Scientist: The target is a DUF6036 domain-containing protein: MYLTDDYKDIIEIFNEFKVKYLISGAFAMSKLGYSRATYDIDLWVEKNKENAIKIYNALDEFGVPFKLKPDDFLESNSVIQIGNAPNRIDILTDIDGLNFEDAWNNKNKVDFDGLETYCLCLNDLIINKSSTNREKDKLDLVQLKQLSKMIQIKK

The starting minibinder is: QKFDMVRLISIQKEGKNAGIELNPKEVKVGIAKDKDEVDDYAPIDFESMSKEERLKSLEEKVEKLKKKGAKVSETILESVKEYIKEQ

Structure prediction before any mutation:
């Protein structure tokens, strides 16, 4: 699985501005050995004033077409979607079943096409997918649990 | 790598989600089933409406969503109002 140019740019700029983010969804799963098609990248951001200002400045550099405010990234249970499939960027302020501080401490740091990138770990992906009601998440959960079993056997 | 759309979605565990799509020529207000599916979009067209008419239309559409059980935060609503005024 590759990053598109837009996905590389947003990750690089978030790293440059020291935004605290965790990739979830298909891109995080691909780095654990489960690849599937997707039409977006999911970026879960820490919800605090310092990070919100960093996100605002990073998106200004990235070149979003509309003026968003730092307060937009402090709003709970919010998804800010930039662009359309197949290059849609989703910025999430909350993820079902997870606390950002705990997930950040458990993060999976990976090399994604030469970029240092921060992703949900396997255990947190399982928690997240177990906490939703979507059918596509149930399919992902089966694969993630199989990966977890394989890792336990190898220990 | 030109982006011309931003969508703001308020997510509720129970009830309906609101989705507001910001485009160069319109704002669309609808009901989100989840972040990947938004239905019943009703547009606020910039070319045919004054800024005052756009804001009134936004308020009417938000009231209609609230009557259907959807939540729209005041922070999101403030950002949408500012966008409409700038266009």
């Amino acid at each position: 699985m590759y990053l598109t140019d837009d996905y590389k740019d947003i990750i690089e700029i978030f790293n440059e501005f020291k935004v605290k983010y965790l990739i979830s969804g298909a891109f995080a799963m691909s780095k654990l050995g489960y690849s599937r098609a997707t039409y977006d990248i999911d970026l879960w951001v820490e919800k605090n004033k310092e990070n919100a200002i960093k996100i605002y400045n990073a998106l200004d550099e990235f070149g979003v077409p509309f003026k968003l405010k730092p307060d937009d990234f402090l709003e709970s249970n919010s998804v800010i979607q930039i662009g359309n499939a197949p290059n849609r960027i989703d910025i999430l302020t909350d993820i079902d079943g997870l606390n950002f501080e705990d997930a950040w401490n458990n993060k999976n740091k990976v090399d994604f096409d030469g970029l240092e990138t921060y992703c949900l770990c396997l255990n947190d992906l399982i928690i997240n997918k177990s906490s939703t009601n979507r059918e596509k998440d149930k399919l992902d959960l089966v694969q993630l649990k199989q990966l977890s079993k394989m890792i336990q056997i190898k220990k | 790598q030109k982006f011309d759309m931003v969508r703001l979605i308020s997510i509720q565990k129970e009830g309906k989600n609101a989705g507001i799509e910001l485009n160069p020529k319109e704002v669309k207000v609808g009901i989100a089933k989840d972040k990947d599916e938004v239905d019943d979009y009703a547009p606020i067209d910039f070319e045919s409406m004054s800024k005052e008419e756009r804001l009134k239309s936004l308020e009417e559409k938000v009231e209609k969503l609230k009557k259907k059980g959807a939540k729209v935060s005041e922070t999101i609503l403030e950002s949408v109002k500012e966008y409409i005024k700038e266009q």

Colleague: The structures and binding outcomes here all come from prediction, with nothing measured.

Scientist: What does changing the binder by R7T/Y83M do?

Colleague: It is predicted to be strongly deleterious. In the binder's first strand, T7 keeps the backbone pairing with target Q81 but loses arginine's additional hydrogen bond to it. In the second helix, M83 still meets target F66 and adds L68. Binder I9 also slips off Q81, so a loosened strand may be the cost, though neither change is isolated.

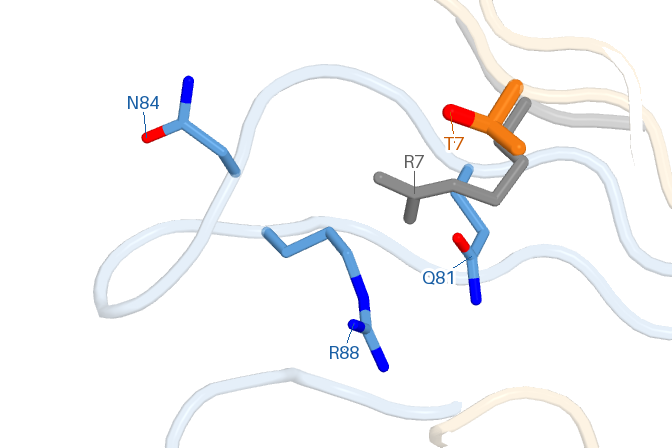
R7T near target Q81, N84 and R88, with the old side chain gray, the new one orange and target residues blue. Here and below, any dashes link polar atoms that lie close in one sampled model; the discussion ignores those that don't recur across predictions.

Scientist: How about I9H/S79D/E82I?

Colleague: That is predicted to be harmful. H9 adds a hydrogen bond to target Q81, and the salt bridge to target K69 passes from binder position 82 to D79. But where serine hydrogen-bonds to target D72, aspartate puts like charges together, which may outweigh the gain.

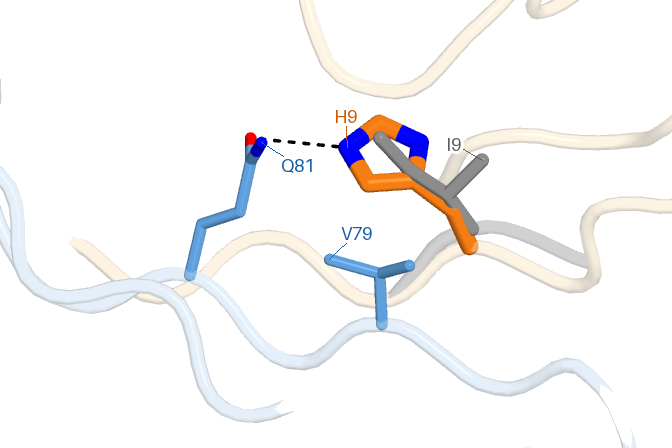
I9H beside target V79 and Q81.

Scientist: And D34N/K35R/E78D?

Colleague: The set is predicted to be neutral, so the starting design stays. N34 lets go of target R134, and the shorter D78 loses the salt bridge to target K69. In a binder loop, R35 keeps bridges to target D42 and D90, loses D40 and gains contact with L92.

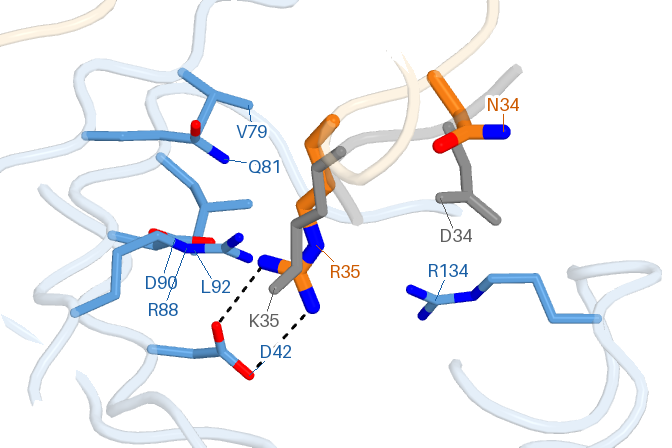
K35R and D34N with target D42, D90, L92 and R134.

Scientist: What happens with I11P/P24D?

Colleague: The pair is predicted to be deleterious. Binder I11 pairs its backbone with target N77 and rests against N77 and V79. Proline, which has no backbone NH to donate, loses that pairing and most of the contact. Binder position 24 stays clear of the target, making a frayed strand the likelier cause.

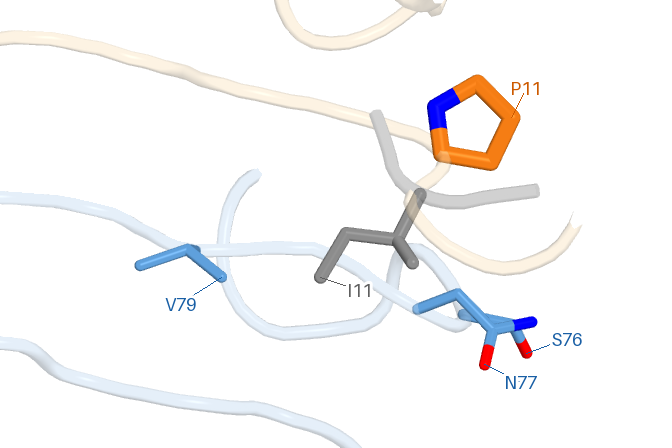
I11P near target S76, N77 and V79.

Scientist: What does R7L/N23D/S79Q give?

Colleague: It is predicted to be very harmful. The changes replace side chains that hydrogen-bond to target Q81 and D72, along with one that grazes target F66. The variant cannot be placed reliably on the target, so its new contacts are unknown.

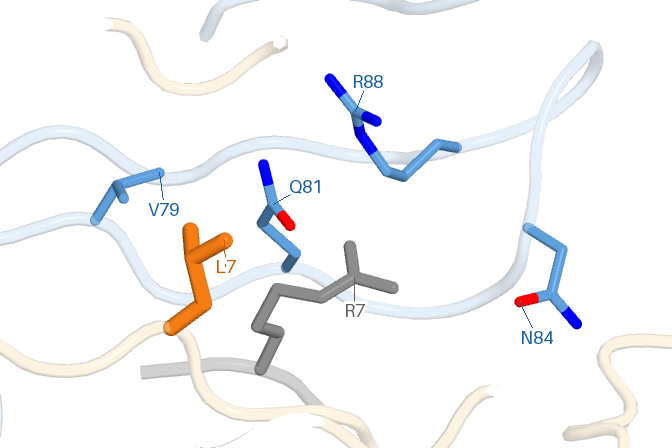
R7L with target V79, Q81, N84 and R88.

Scientist: How does R7S/E82F fare?

Colleague: This trial is predicted to be deleterious. S7 keeps the backbone pairing with target Q81 without arginine's extra hydrogen bond, and uncharged F82 gives up the salt bridge to target K69. New contacts, including binder K2 with target D9 and F62, apparently do not compensate.

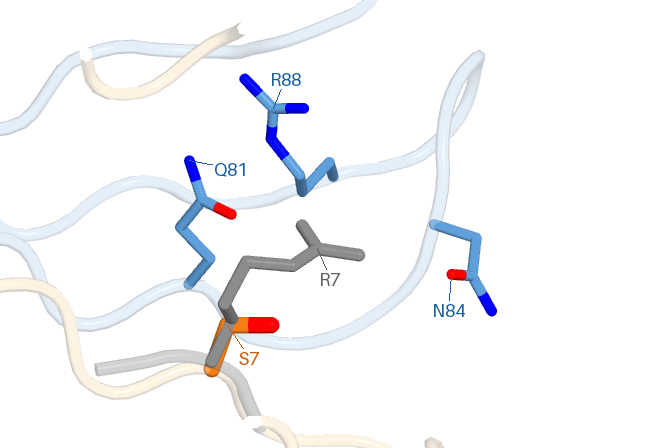
R7S beside target Q81, N84 and R88.

Scientist: What about I9K/L22M?

Colleague: Together they are predicted to be harmful. K9 adds a hydrogen bond to target Q81, while binder R7 shifts its side-chain bonding from Q81 to target G83 and N84. M22, in the second strand, lies against target F66 as leucine does. The contacts offer no clear explanation.

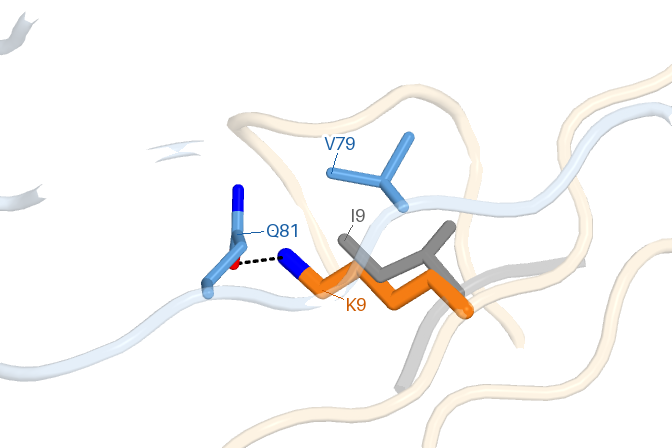
I9K next to target V79 and Q81.

Scientist: And M5R/E78D/S79T?

Colleague: These changes are predicted to be beneficial, and they carry forward as the best design so far. Loop residue R5 retains methionine's backbone pairing with target G83 and adds hydrogen bonds to that backbone and to target N84. T79 keeps serine's hydrogen bond to target D72 and, with its extra methyl group, also nestles against it. D78 again loses the bridge to target K69, so R5 and T79 are plausible contributors, but their effects cannot be separated.

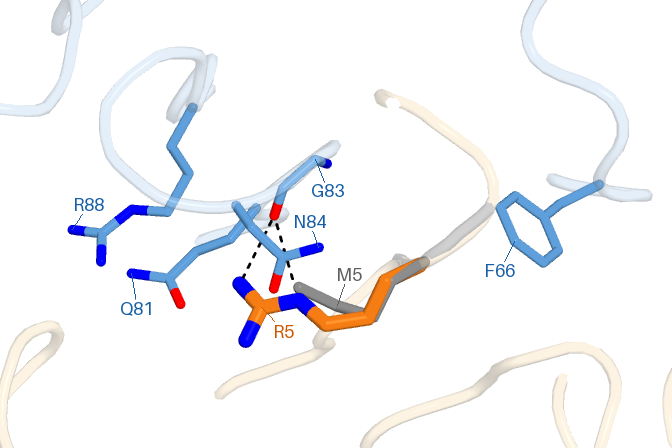
M5R with target Q81, G83, N84 and R88.

Scientist: From there, what does R5F/I9K do?

Colleague: It is predicted to be deleterious. F5 keeps the backbone pairing and touches target N84, but its ring cannot supply arginine's hydrogen bonds. K9 again bonds to target Q81 and, given its earlier showing, may share the blame.

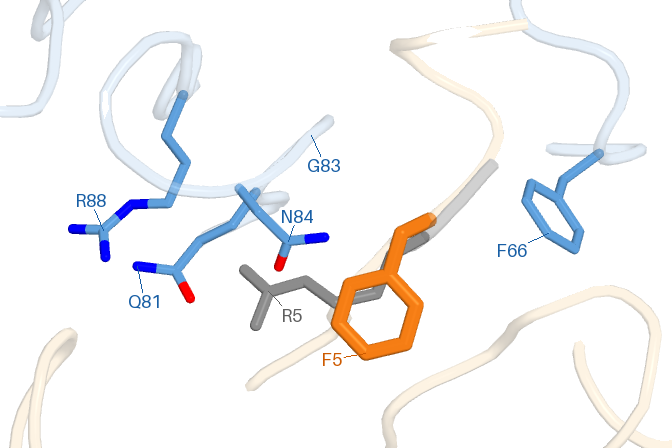
R5F near target Q81, G83 and N84.

Scientist: How about R7W/L8F/L22F?

Colleague: That combination is predicted to be strongly harmful. W7 loses the side-chain hydrogen bond to target Q81. F8 reaches target L68 as well as I80, and F22 stays on target F66, but binder V6 loses target I82. The added aromatic bulk may disturb the fit.

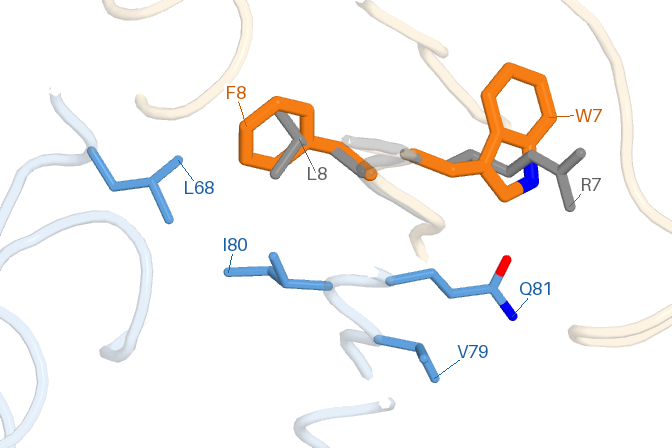
R7W and L8F with target L68, V79, I80 and Q81.

Scientist: What comes of V6K/I11V/N23V?

Colleague: The set is predicted to be severely deleterious, with no dependable bound arrangement to inspect. In the best design so far, V6 sits against target F66 and I82, a hydrophobic patch that probably suits a charged lysine poorly. The changes to binder I11, on target N77, and binder N23, at the edge of F66, could also matter.

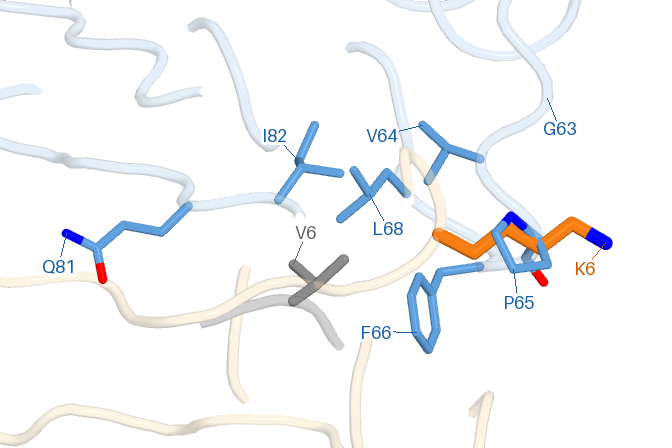
V6K, with the variant laid onto the earlier design's pose, near target P65, F66, L68 and I82.

Scientist: And V6L/K35T/D36R?

Colleague: This one is predicted to be harmless, though without a gain it is not kept. L6 remains hydrophobic, holding target F66 and trading I82 for L68. T35 drops the salt bridges to target D40, D42 and D90, keeping a backbone hydrogen bond to Q81. R36 drops those to target R88, R134 and K136. That charged network may contribute little overall, unless leucine offsets its loss.

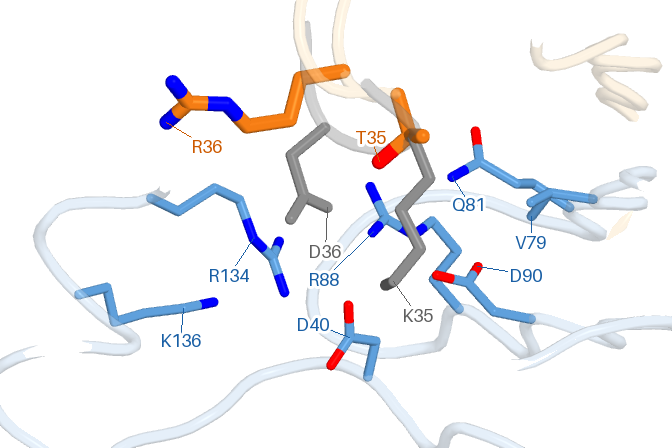
K35T and D36R with target D40, Q81, R88, D90, R134 and K136.

Scientist: What about K35R/T75V?

Colleague: The pair is predicted to be helpful and joins the best design so far. R35 keeps the bridge to target D42 but not those to D40 and D90. In the second helix, V75 loses threonine's hydrogen bond to target E75 yet still lies against D71 and E75, while binder I76 settles onto target D72 and E75. Since K35R also appears in a neutral trial, helix packing may explain the gain, though neither change is tested alone.

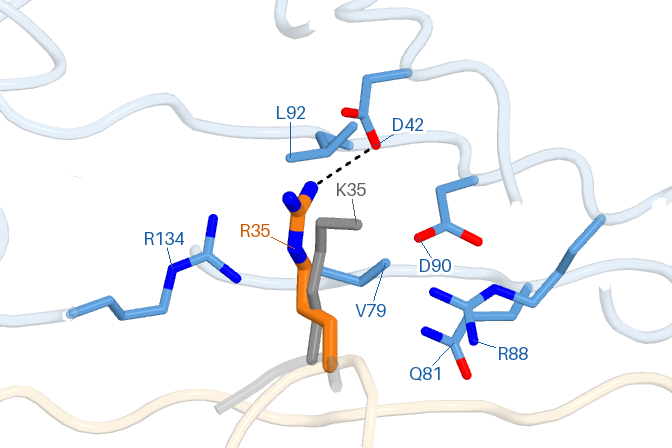
K35R near target D42, V79, Q81, D90 and R134.

Scientist: How does D4N/I9F/I11M compare with that?

Colleague: It is predicted to be harmful. Binder position 4 remains peripheral. F9 and M11 preserve the backbone pairing, with F9 adding side-chain contact to target V79 and M11 losing it at target N77. Binder I76 also leaves target D72 and E75, so the cost may extend beyond the strand.

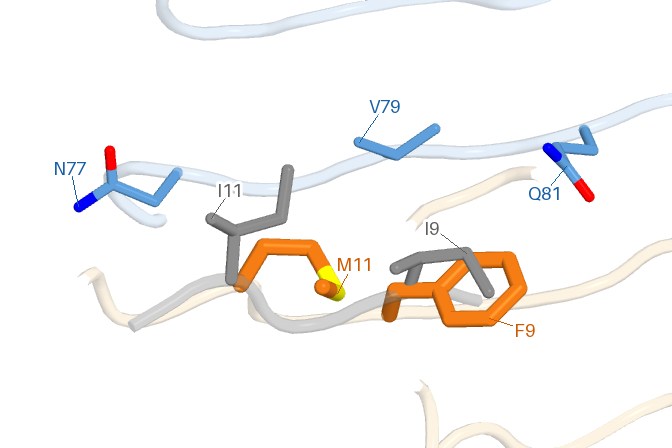
I9F and I11M alongside target N77, V79 and Q81.

Scientist: And D4N/I9M?

Colleague: That is predicted to be highly deleterious. N4 makes no lasting contact, and binder I76 again lifts away. M9 still touches target Q81 but loses the backbone hydrogen bond to target V79. Isoleucine's beta-branched side chain favors a strand conformation, which may be why every trial replacing I9 fares worse.

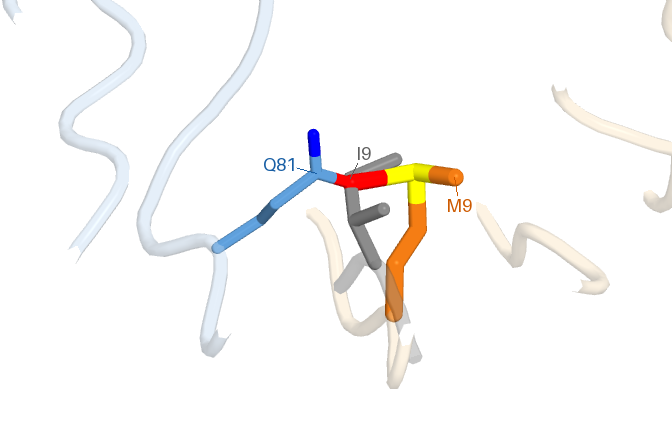
I9M beside target Q81, with the old binder laid onto the new pose.

Scientist: What does F3V/R5Y/I11P do?

Colleague: The trio is predicted to be deleterious. In the binder's opening loop, the smaller V3 keeps target F62 and I82 but shifts from D6, G83, N87 and I89 toward V64, P65 and F66. Y5 lacks arginine's side-chain bonds to target G83 and N84, and P11 again breaks the pairing with target N77. Any of these could contribute.

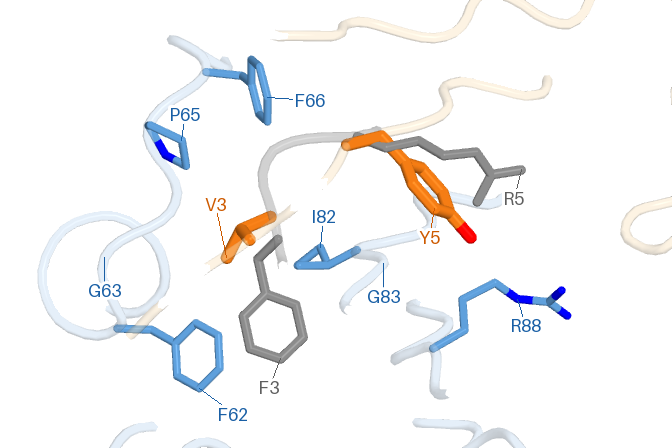
F3V and R5Y with target F62, P65, F66, I82 and G83.

Scientist: How about I11H/N23Y?

Colleague: Those changes are predicted to be harmful. H11 touches target N77 but loses the backbone hydrogen bond, while Y23, like asparagine, only brushes target F66. Binder I76 loses its contacts with target D72 and E75 too. A less secure strand end is again a possible cause.

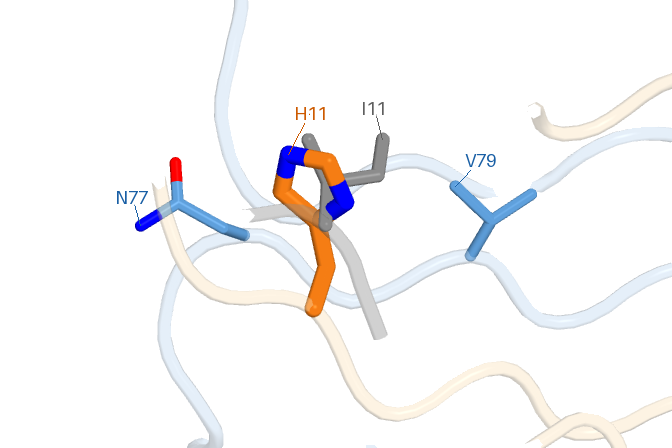
I11H next to target N77 and V79.

Scientist: Which design comes out best overall?

Colleague: The one carrying M5R/K35R/T75V/E78D/S79T, which is predicted to bind far better than the start, with a confidently modelled interface. Its sequence is: QKFDRVRLISIQKEGKNAGIELNPKEVKVGIAKDRDEVDDYAPIDFESMSKEERLKSLEEKVEKLKKKGAKVSEVILDTVKEYIKEQ

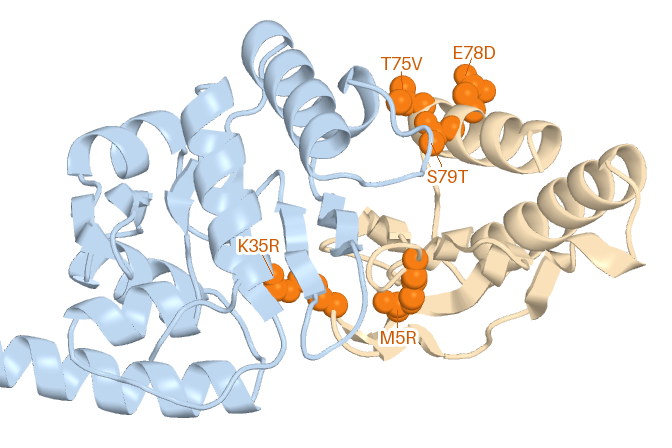
The whole final complex, with the target pale blue, the binder pale orange and side chains that differ from the start as orange spheres.

Scientist: So what does this target want from a binder?

Colleague: The predictions favor a binder backbone paired through positions 5, 7, 9 and 11 with target G83, Q81, V79 and N77. Along it, they prefer arginine at 5 and 7 for added hydrogen bonds, and isoleucine at 9 and 11. Binder F3, V6, L8, L22 and Y83 cover the hydrophobic surface around target F62, F66, I80 and I82. On the second helix, compact V75 and T79, together with I76, fit against target D71, D72 and E75, with T79 also supplying a hydrogen bond. Salt bridges from binder positions 35, 36 and 78 look more negotiable.

The predictions argue against replacing binder R7, I9 or I11, especially with proline at 11, and against a charge at 6, an acid at 79 or several added aromatic rings around the paired strand. Because every trial combines changes, these preferences for individual positions remain inferences.